# Side-chain swaps in an antibody Fv against a DUF4351 domain

A binder at this site had to accommodate exposed hydrophobic side chains, charged helical surfaces and a loop offering backbone hydrogen bonds, all close together. The target was a DUF4351 domain-containing protein from a Planctomycetaceae bacterium. All structures and binding changes came from a model's assessment of each variant's interface, and none was measured.

Target: MRESVTYQAILEEGREEGGIRELHRMILRQGRVRFGEADEAVRQQIEAIRDIDRLEDLTERLVIVSSWDELMA

Starting Fv: VH: EVKLEESGGGLVQPGGSMKLSCVASGITFSDAWESWVRQSPEKGLEWVAEILNKPLSYATHYAASVKGRFTISRDDSKSSVYLQMNNLRPEDTGIYYCTTLLQGNRPIWYWGQGTSLTVSS VL: DIVLTQSPASLAVSLGQRATISCRASESISSLGYSLLNWFQQRPGQPPKLLIYATSRLASGVPARFSGSGSGTDFSLNIHPMEEDDTAMYFCQQKNLNLYTFGGGTKLEIK

Here is the predicted structure of the unmutated complex.
């Protein structure tokens, strides 16, 4: 029972981590199309965000802004 | 040094047509987003139209007041943006600025000196 | 369309004092990250230039005596201390998806 709960907790953490990395990738790819390649500082700033709601808000902002700095404001 | 030079303005009668041109130098024009903005004493600054770059399929957008009458276009090989204006009205009178917005880490927005358009009988 | 209303229409400020210009949006522009209000300066005989973007960020080359703030529907531009070269028209601007709109402008001059 404790091993099963621990295993399920590990699986849920893996799903959440995968979702975060996919959002990072999508934001960086779509931003590259709109603004050009992000510099290392912006890339690290995006990759440091782990709040999925915040990352989803960034995807919505992408269609409005014209630069990386405006995106991350 | 970045320069935006508008041309093609002048006096035209209502219902007439005019084409504005803008030539850019000192930038990578093909990467930039291009716009026209006009200014009159009565209405202040008014955005007119934009045309995006090739990665964004040269998408165009227009202010409601000019949609159907004005057409923005660009020629990246000549670093030029154009505004074809048909069925002109006195309300279209103003100074027309070419603007170039460079994307990147922060916005850099260049403006030309403007070309004057007068729509009057 | 979002309407931007600036106040006052005209403002005279003594050298060294604080100038404050307001911009009010007809609907909130801060929801879902719409805190992308810009300020432009237009000196006499010149085209506009970008002064502040994203509500509070200084454009390249703009001195720190300029500052912007606000959220929702209410935004302001502050100039402190006021200097002679700040005599200009000031415009707020926002983007709503694929449409830009400008405020009506505020004329700022030395008292």
């Amino acid at each position: 029972m404790r091993e099963s709960v621990t295993y399920q907790a590990i699986l849920e953490e893996g799903r959440e981590e995968g979702g975060i990395r996919e959002l990072h990738r999508m934001i960086l790819r779509q931003g590259r199309v709109r603004f050009g390649e992000a510099d290392e500082a912006v890339r690290q700033q995006i990759e440091a965000i782990r709040d999925i709601d915040r990352l989803e808000d960034l995807t919505e902002r992408l269609v409005i802004v014209s630069s990386w700095d405006e995106l991350m404001a | 040094e970045v320069k935006l030079e508008e041309s093609g303005g002048g006096l035209v009668q209502p219902g007439g047509s005019m084409k504005l041109s803008c030539v850019a130098s000192g930038i990578t024009f093909s990467d930039a987003w291009e716009s026209w903005v006009r200014q009159s004493p009565e209405k202040g600054l008014e955005w007119v139209a934009e045309i995006l770059n090739k990665p964004l399929s040269y998408a165009t957008h227009y202010a409601a007041s000019v949609k159907g009458r004005f057409t923005i276009s660009r020629d990246d090989s000549k670093s030029s943006v154009y505004l074809q204006m048909n069925n002109l009205r006195p309300e279209d009178t103003g100074i027309y600025y070419c603007t170039t917005l460079l994307q990147g880490n922060r916005p850099i927005w260049y403006w030309g000196q403007g070309t004057s358009l007068t729509v009057s009988s | 369309d979002i309407v931007l209303t600036q106040s006052p229409a005209s403002l005279a400020v003594s050298l060294g004092q604080r100038a404050t210009i307001s911009c009010r949006a007809s609907e909130s522009i801060s929801s879902l990250g719409y805190s992308l209000l810009n300020w432009f300066q237009q000196r006499p005989g010149q085209p506009p230039k970008l002064l502040i973007y994203a509500t509070s960020r200084l454009a390249s080359g703009v001195p720190a005596r300029f500052s912007g703030s606000g959220s929702g529907t209410d935004f302001s531009l502050n100039i402190h201390p006021m200097e002679e070269d700040d005599t200009a028209m000031y415009f707020c601007q926002q983007k709503n998806l694929n449409l830009y709109t400008f405020g009506g402008g505020t004329k700022l001059e030395i008292k």

Numbering is sequential along each chain, and binder residues are marked VH or VL. Each trial was compared with the reference, the best design up to that point.

## 1. VL G33Y

VL G33, in CDR-L1, made a backbone hydrogen bond to target R61. Predicted affinity was essentially unchanged by tyrosine, and the starting design remained the reference. The ring packed on target I64 and VL L32 settled against target E60, but the hydrogen bond disappeared, perhaps cancelling the benefit.

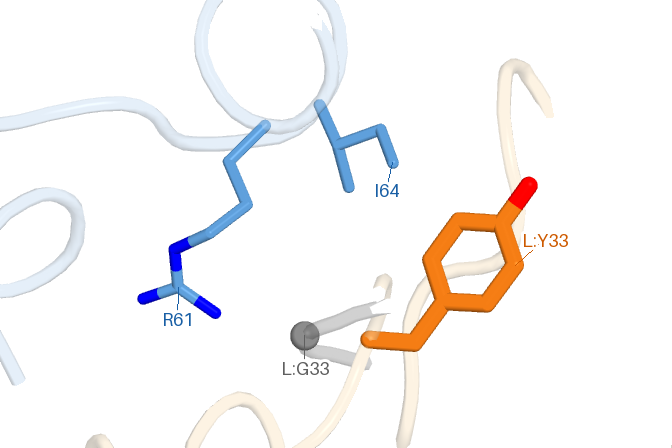
VL G33Y near target R61 and I64, with the old side chain gray, the new one orange and target residues blue. Throughout, dashed lines are the polar contacts of just the one model drawn; a bond that most other predictions lack is treated as absent in the text.

## 2. VL L32H, Y34V and L99S

VL L32 grazed target E60 and R61, VL Y34 packed on target I64, and VL L99 in CDR-L3 had no persistent contact. The modelled interface improved, making this the reference.

VL H32 packed on and hydrogen-bonded to target E60, and its backbone bonded to target R61. VL V34 packed on that arginine, VL L36 reached target E70, and VL S99 made no steady contact. A polar ring plausibly suited the acidic helix, although the three swaps were not separated.

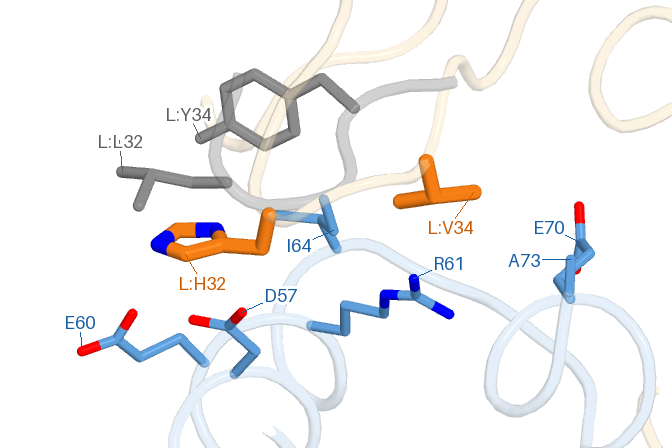
VL Y34V and L32H with target D57, E60, R61, I64, E70 and A73.

## 3. VL H32L

This swap restored leucine where VL H32 had bonded to target E60 and R61. Predicted affinity fell, so histidine stayed. Leucine packed on target E60 and I64 and kept the backbone bond, but could not hydrogen-bond to the carboxylate. VH Q103 also lost its packing on target S66. The comparison suggested that histidine's polarity mattered.

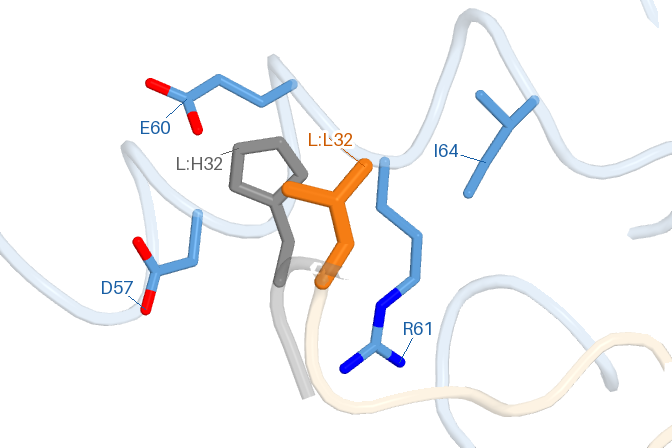
VL H32L beside target D57, E60, R61 and I64.

## 4. VH P107Y

VH P107, in CDR-H3, lay in marginal contact with target S66, S67 and E70. Tyrosine brought a large predicted loss and was discarded. No reliable binding pose emerged. Proline may have shaped the loop, or the larger ring may not have fitted.

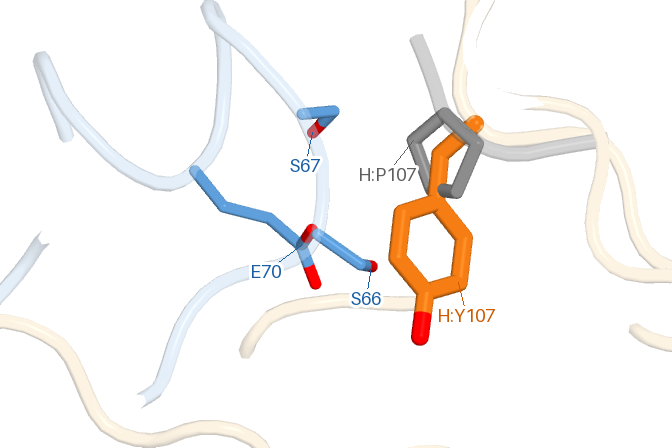
VH P107Y overlaid on the earlier pose, near target S66, S67 and E70.

## 5. VH R106L

VH R106, also in CDR-H3, only brushed target S67. The predicted effect was strongly negative, and arginine was retained. The model could not place the variant with confidence. So slight a contact did not explain the loss, though positive charge may have helped near acidic target D69.

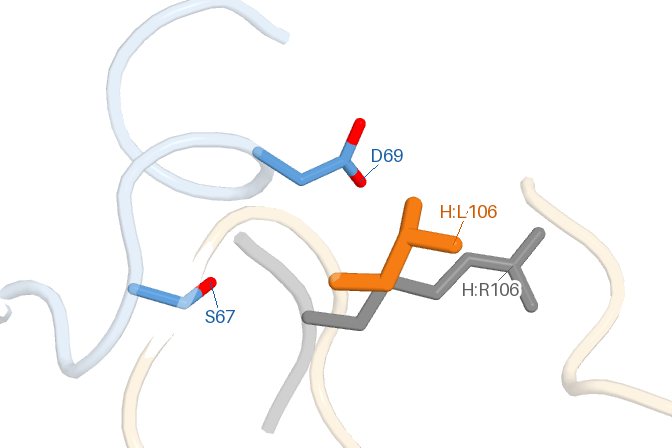
VH R106L with target S67 and D69.

## 6. VL S31Y

VL S31, in CDR-L1, made only glancing contact with target I64. Predicted affinity rose, and the variant became the reference. Tyrosine lay across target E60, R61, V63 and I64, while VL H32 gained packing and a hydrogen bond with target D57. The broad ring probably covered helical surface beyond serine's reach.

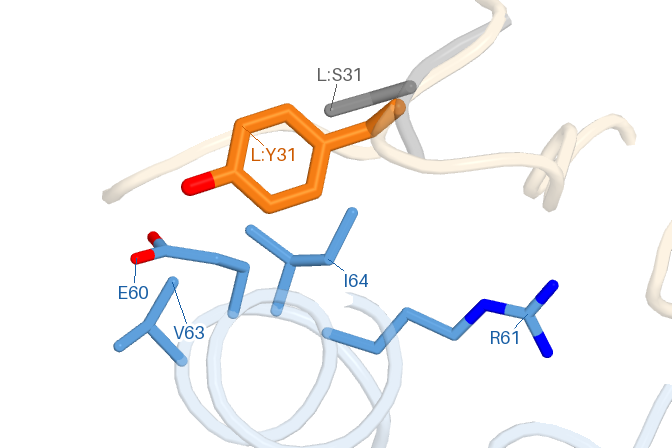
VL S31Y against target E60, R61, V63 and I64.

## 7. VH L101Q, VH N105L and VL L36Y

In CDR-H3, VH L101 grazed target S66, while VH N105 hydrogen-bonded to target D39 and paired backbones with target D69. VL L36, in CDR-L1, packed on target I64, V65 and E70. The modelled interface deteriorated sharply, and none of the swaps was kept. With no dependable pose, loss of the asparagine amide and crowding by tyrosine remained possible but untested causes.

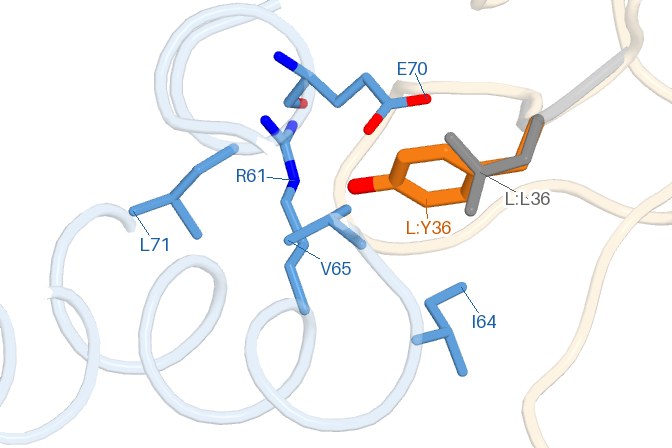
VL L36Y overlaid on the earlier pose, among target R61, I64, V65, E70 and L71.

## 8. VL L97I

VL L97, in CDR-L3, packed on target V63 and I64. The predicted effect was about neutral, and the reference stood. Isoleucine touched both more lightly, and VH G104 lost a backbone bond with target F35. The position apparently tolerated a differently branched hydrophobic group.

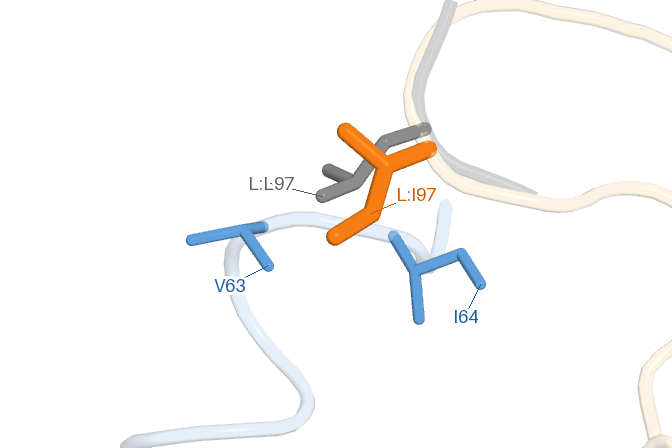
VL L97I beside target V63 and I64.

## 9. VH G104A

VH G104, in CDR-H3, formed backbone hydrogen bonds with the backbones of target F35 and W68. Alanine produced a predicted loss and was dropped. Only the W68 bond survived, but the F35 bond had also vanished without penalty in trial 8. The added methyl may therefore have caused crowding or restricted the loop's conformation.

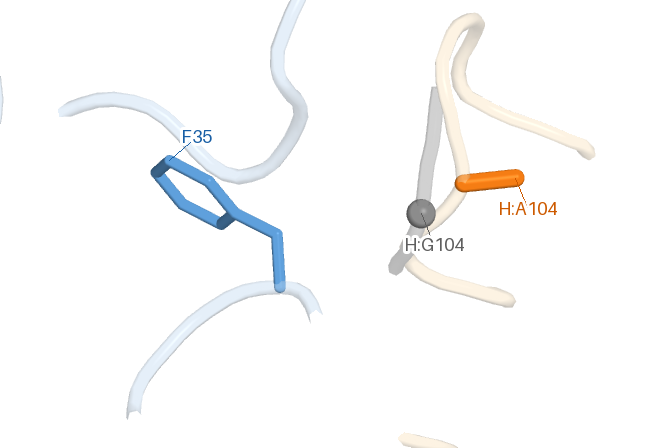
VH G104A near target F35.

## 10. VL L97G

This swap removed the VL L97 side chain that rested on target V63 and I64. Predicted affinity fell, leaving the reference unchanged. Glycine kept only a faint contact with target I64. It probably left the hydrophobic pair uncovered and may have loosened CDR-L3.

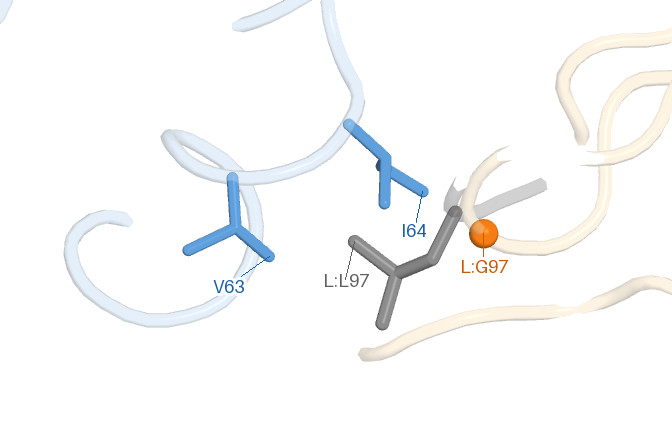
VL L97G with target V63 and I64.

## 11. VL L36A

VL L36 spanned target I64, V65 and E70. The modelled interface deteriorated with alanine, so leucine remained. Alanine scarcely reached target I64, and VL K95 lost its hydrogen bond to that residue's backbone. New packing of VH L56 on target V33 did not compensate. Leucine's length seemed necessary to fill this space.

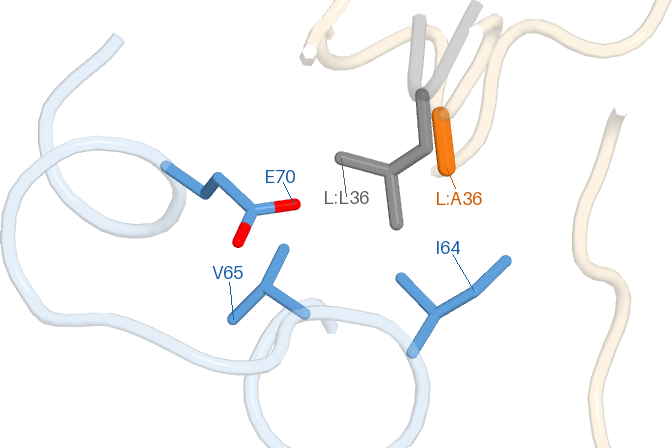
VL L36A facing target I64, V65 and E70.

## 12. VL N96S

VL N96, in CDR-L3, sat at the fringe of target I64. Serine gave a predicted gain and was carried into the new reference. Its contact was just as marginal, so the contacts offered no explanation for the gain.

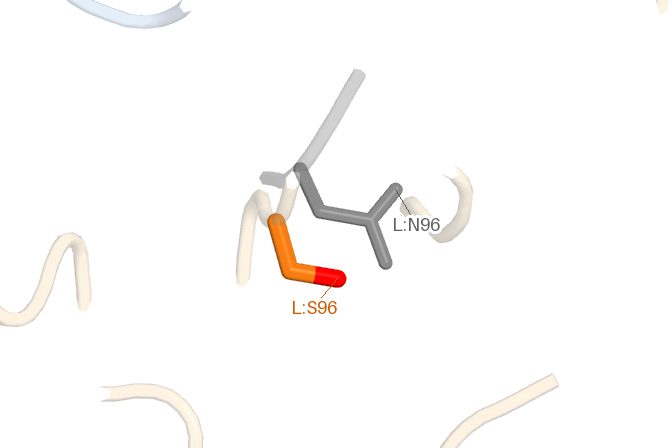
VL N96S, with no target residue close enough to be drawn.

## 13. VL K95N

VL K95, in CDR-L3, packed on target I64 and hydrogen-bonded to its backbone. Predicted affinity fell steeply, and lysine was kept. The variant had no trustworthy pose. Asparagine was probably too short to replace a side chain that supplied both aliphatic packing and a distant hydrogen-bond donor.

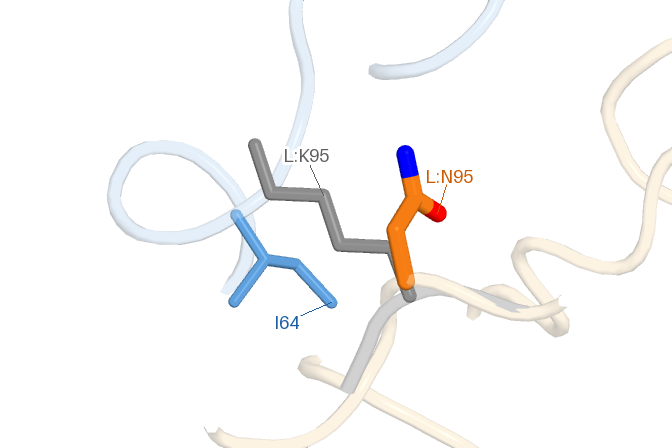
VL K95N overlaid on the earlier pose, near target I64.

## 14. VL H32S, V34Y and L36V

VL H32 engaged target D57, E60 and R61, VL V34 packed on R61, and VL L36 covered target I64, V65 and E70. The predicted effect was strongly negative, and the reference held.

VL Y34 contacted target R61, V65, E70 and A73, bonding to the E70 backbone. However, VL S32 retained only target D57, and VL V36 only target I64. VL Y31 and G33 lost target R61, and VL K95 lay near the like charge of target R34. These changes suggested a displaced CDR-L1, without implicating any single swap.

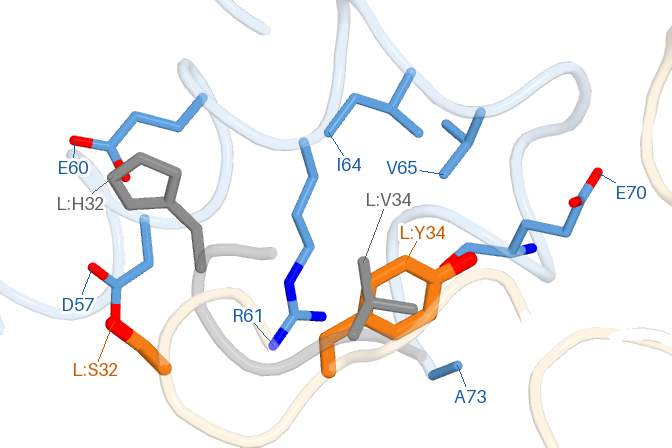
VL V34Y and H32S with target D57, E60, R61, I64, V65, E70 and A73.

## 15. VH P55W, VH G104E and VL H32K

VH P55, in CDR-H2, skimmed target V33. VH G104 paired with the backbones of target F35 and W68, and VL H32 contacted target D57, E60 and R61. A large predicted loss followed, and all three swaps were discarded. No convincing pose was found. Glutamate was a plausible contributor, since even alanine had been unfavorable at VH 104, but it was not tested alone.

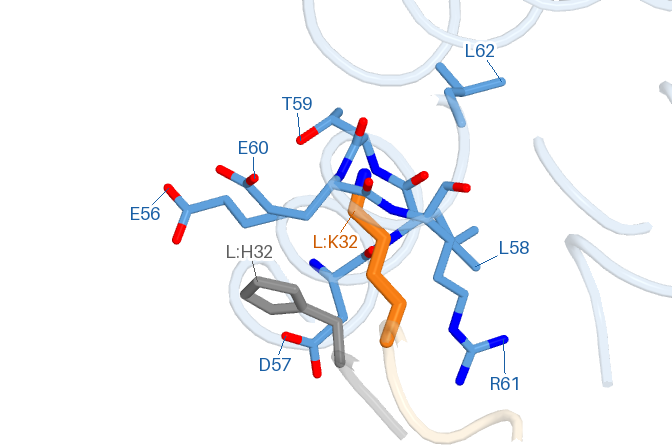
VL H32K overlaid on the earlier pose, beside target residues E56 through L62.

## 16. VL L97P

In the current reference, VL L97 touched target V63 and I64 only lightly. Predicted affinity held about level with proline, which was not adopted. Its ring packed on target I64. Together with the isoleucine and glycine variants, this suggested that some nonpolar bulk mattered more than its exact shape.

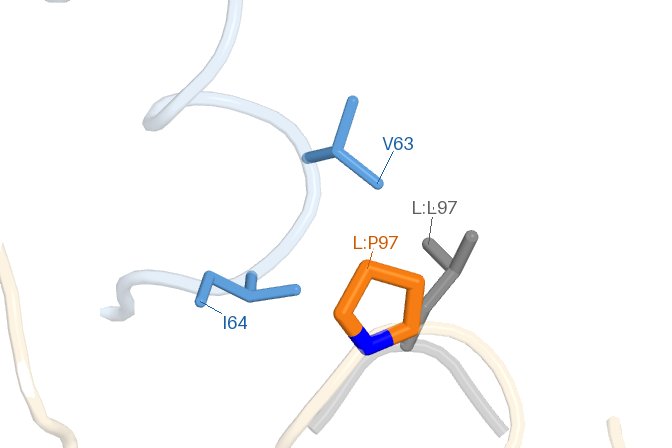
VL L97P next to target V63 and I64.

## 17. VL G33D

VL G33 again began with its backbone bond to target R61. The modelled interface deteriorated, and glycine stayed. Aspartate preserved the bond but placed a negative charge near target D57. Because tyrosine had been tolerated in the starting design, repulsion seemed a likelier cause than size.

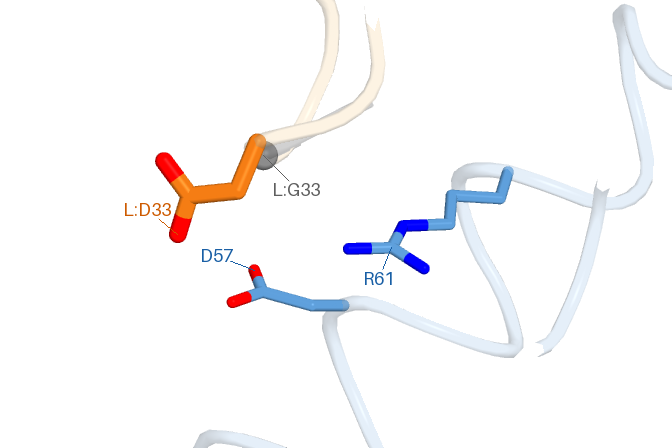
VL G33D near target D57 and R61.

## 18. VL Y31H

VL Y31 packed on target E60, R61 and I64. The predicted effect of histidine was negative, and tyrosine was retained. The smaller ring reached only target I64, and VL H32 lost its hydrogen bond to target D57. Tyrosine probably both covered the helix and positioned its neighbor.

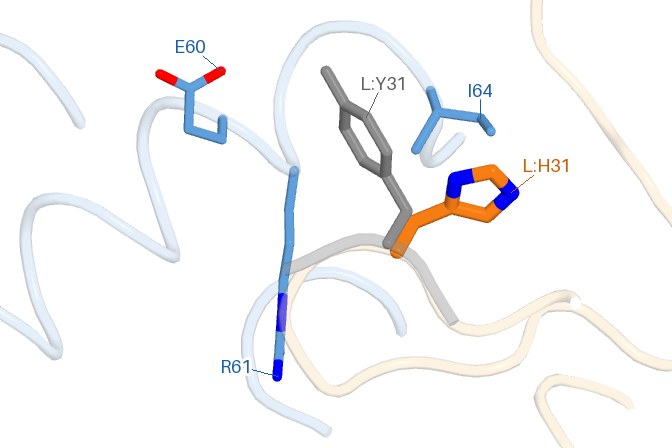
VL Y31H with target E60, R61 and I64.

## Final design and the target's preferences

The best design came from trial 12 and carried VL S31Y, L32H, Y34V, N96S and L99S. Its predicted affinity was far above the start's, with moderate confidence in the modelled interface.

Final Fv: VH: EVKLEESGGGLVQPGGSMKLSCVASGITFSDAWESWVRQSPEKGLEWVAEILNKPLSYATHYAASVKGRFTISRDDSKSSVYLQMNNLRPEDTGIYYCTTLLQGNRPIWYWGQGTSLTVSS VL: DIVLTQSPASLAVSLGQRATISCRASESISYHGVSLLNWFQQRPGQPPKLLIYATSRLASGVPARFSGSGSGTDFSLNIHPMEEDDTAMYFCQQKSLNSYTFGGGTKLEIK

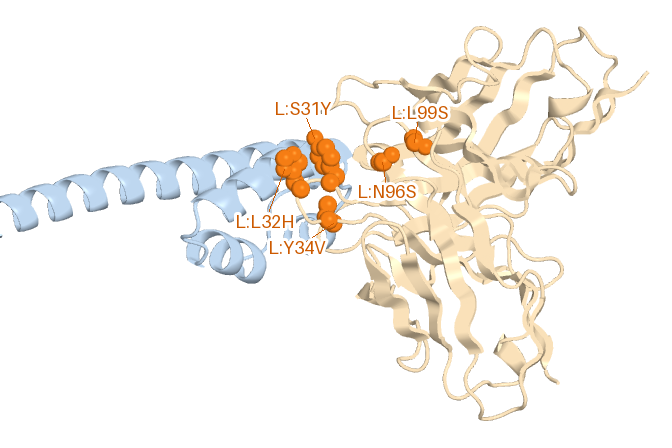
The final complex, with the target pale blue, the binder pale orange and side chains differing from the start as orange spheres.

Along the target helix from D57 to I64, the predictions favored a broad aromatic ring at VL 31 and a hydrogen-bonding histidine at VL 32. Around target I64, they favored leucine at VL 36, lysine's reach at VL 95 and some nonpolar bulk at VL 97. Serine was preferred to asparagine at VL 96, for unclear reasons.

In CDR-H3, they favored keeping VH G104, R106 and P107, in a loop that paired with the target backbone at F35, W68 and D69. VH N105, VL Y53 and VL R57 supplied polar contacts to target D39 or D69, but were never varied alone. The predictions disfavored negative charge near target D57, smaller side chains at VL 31, 36 and 95, and added bulk at VH 104 or 107.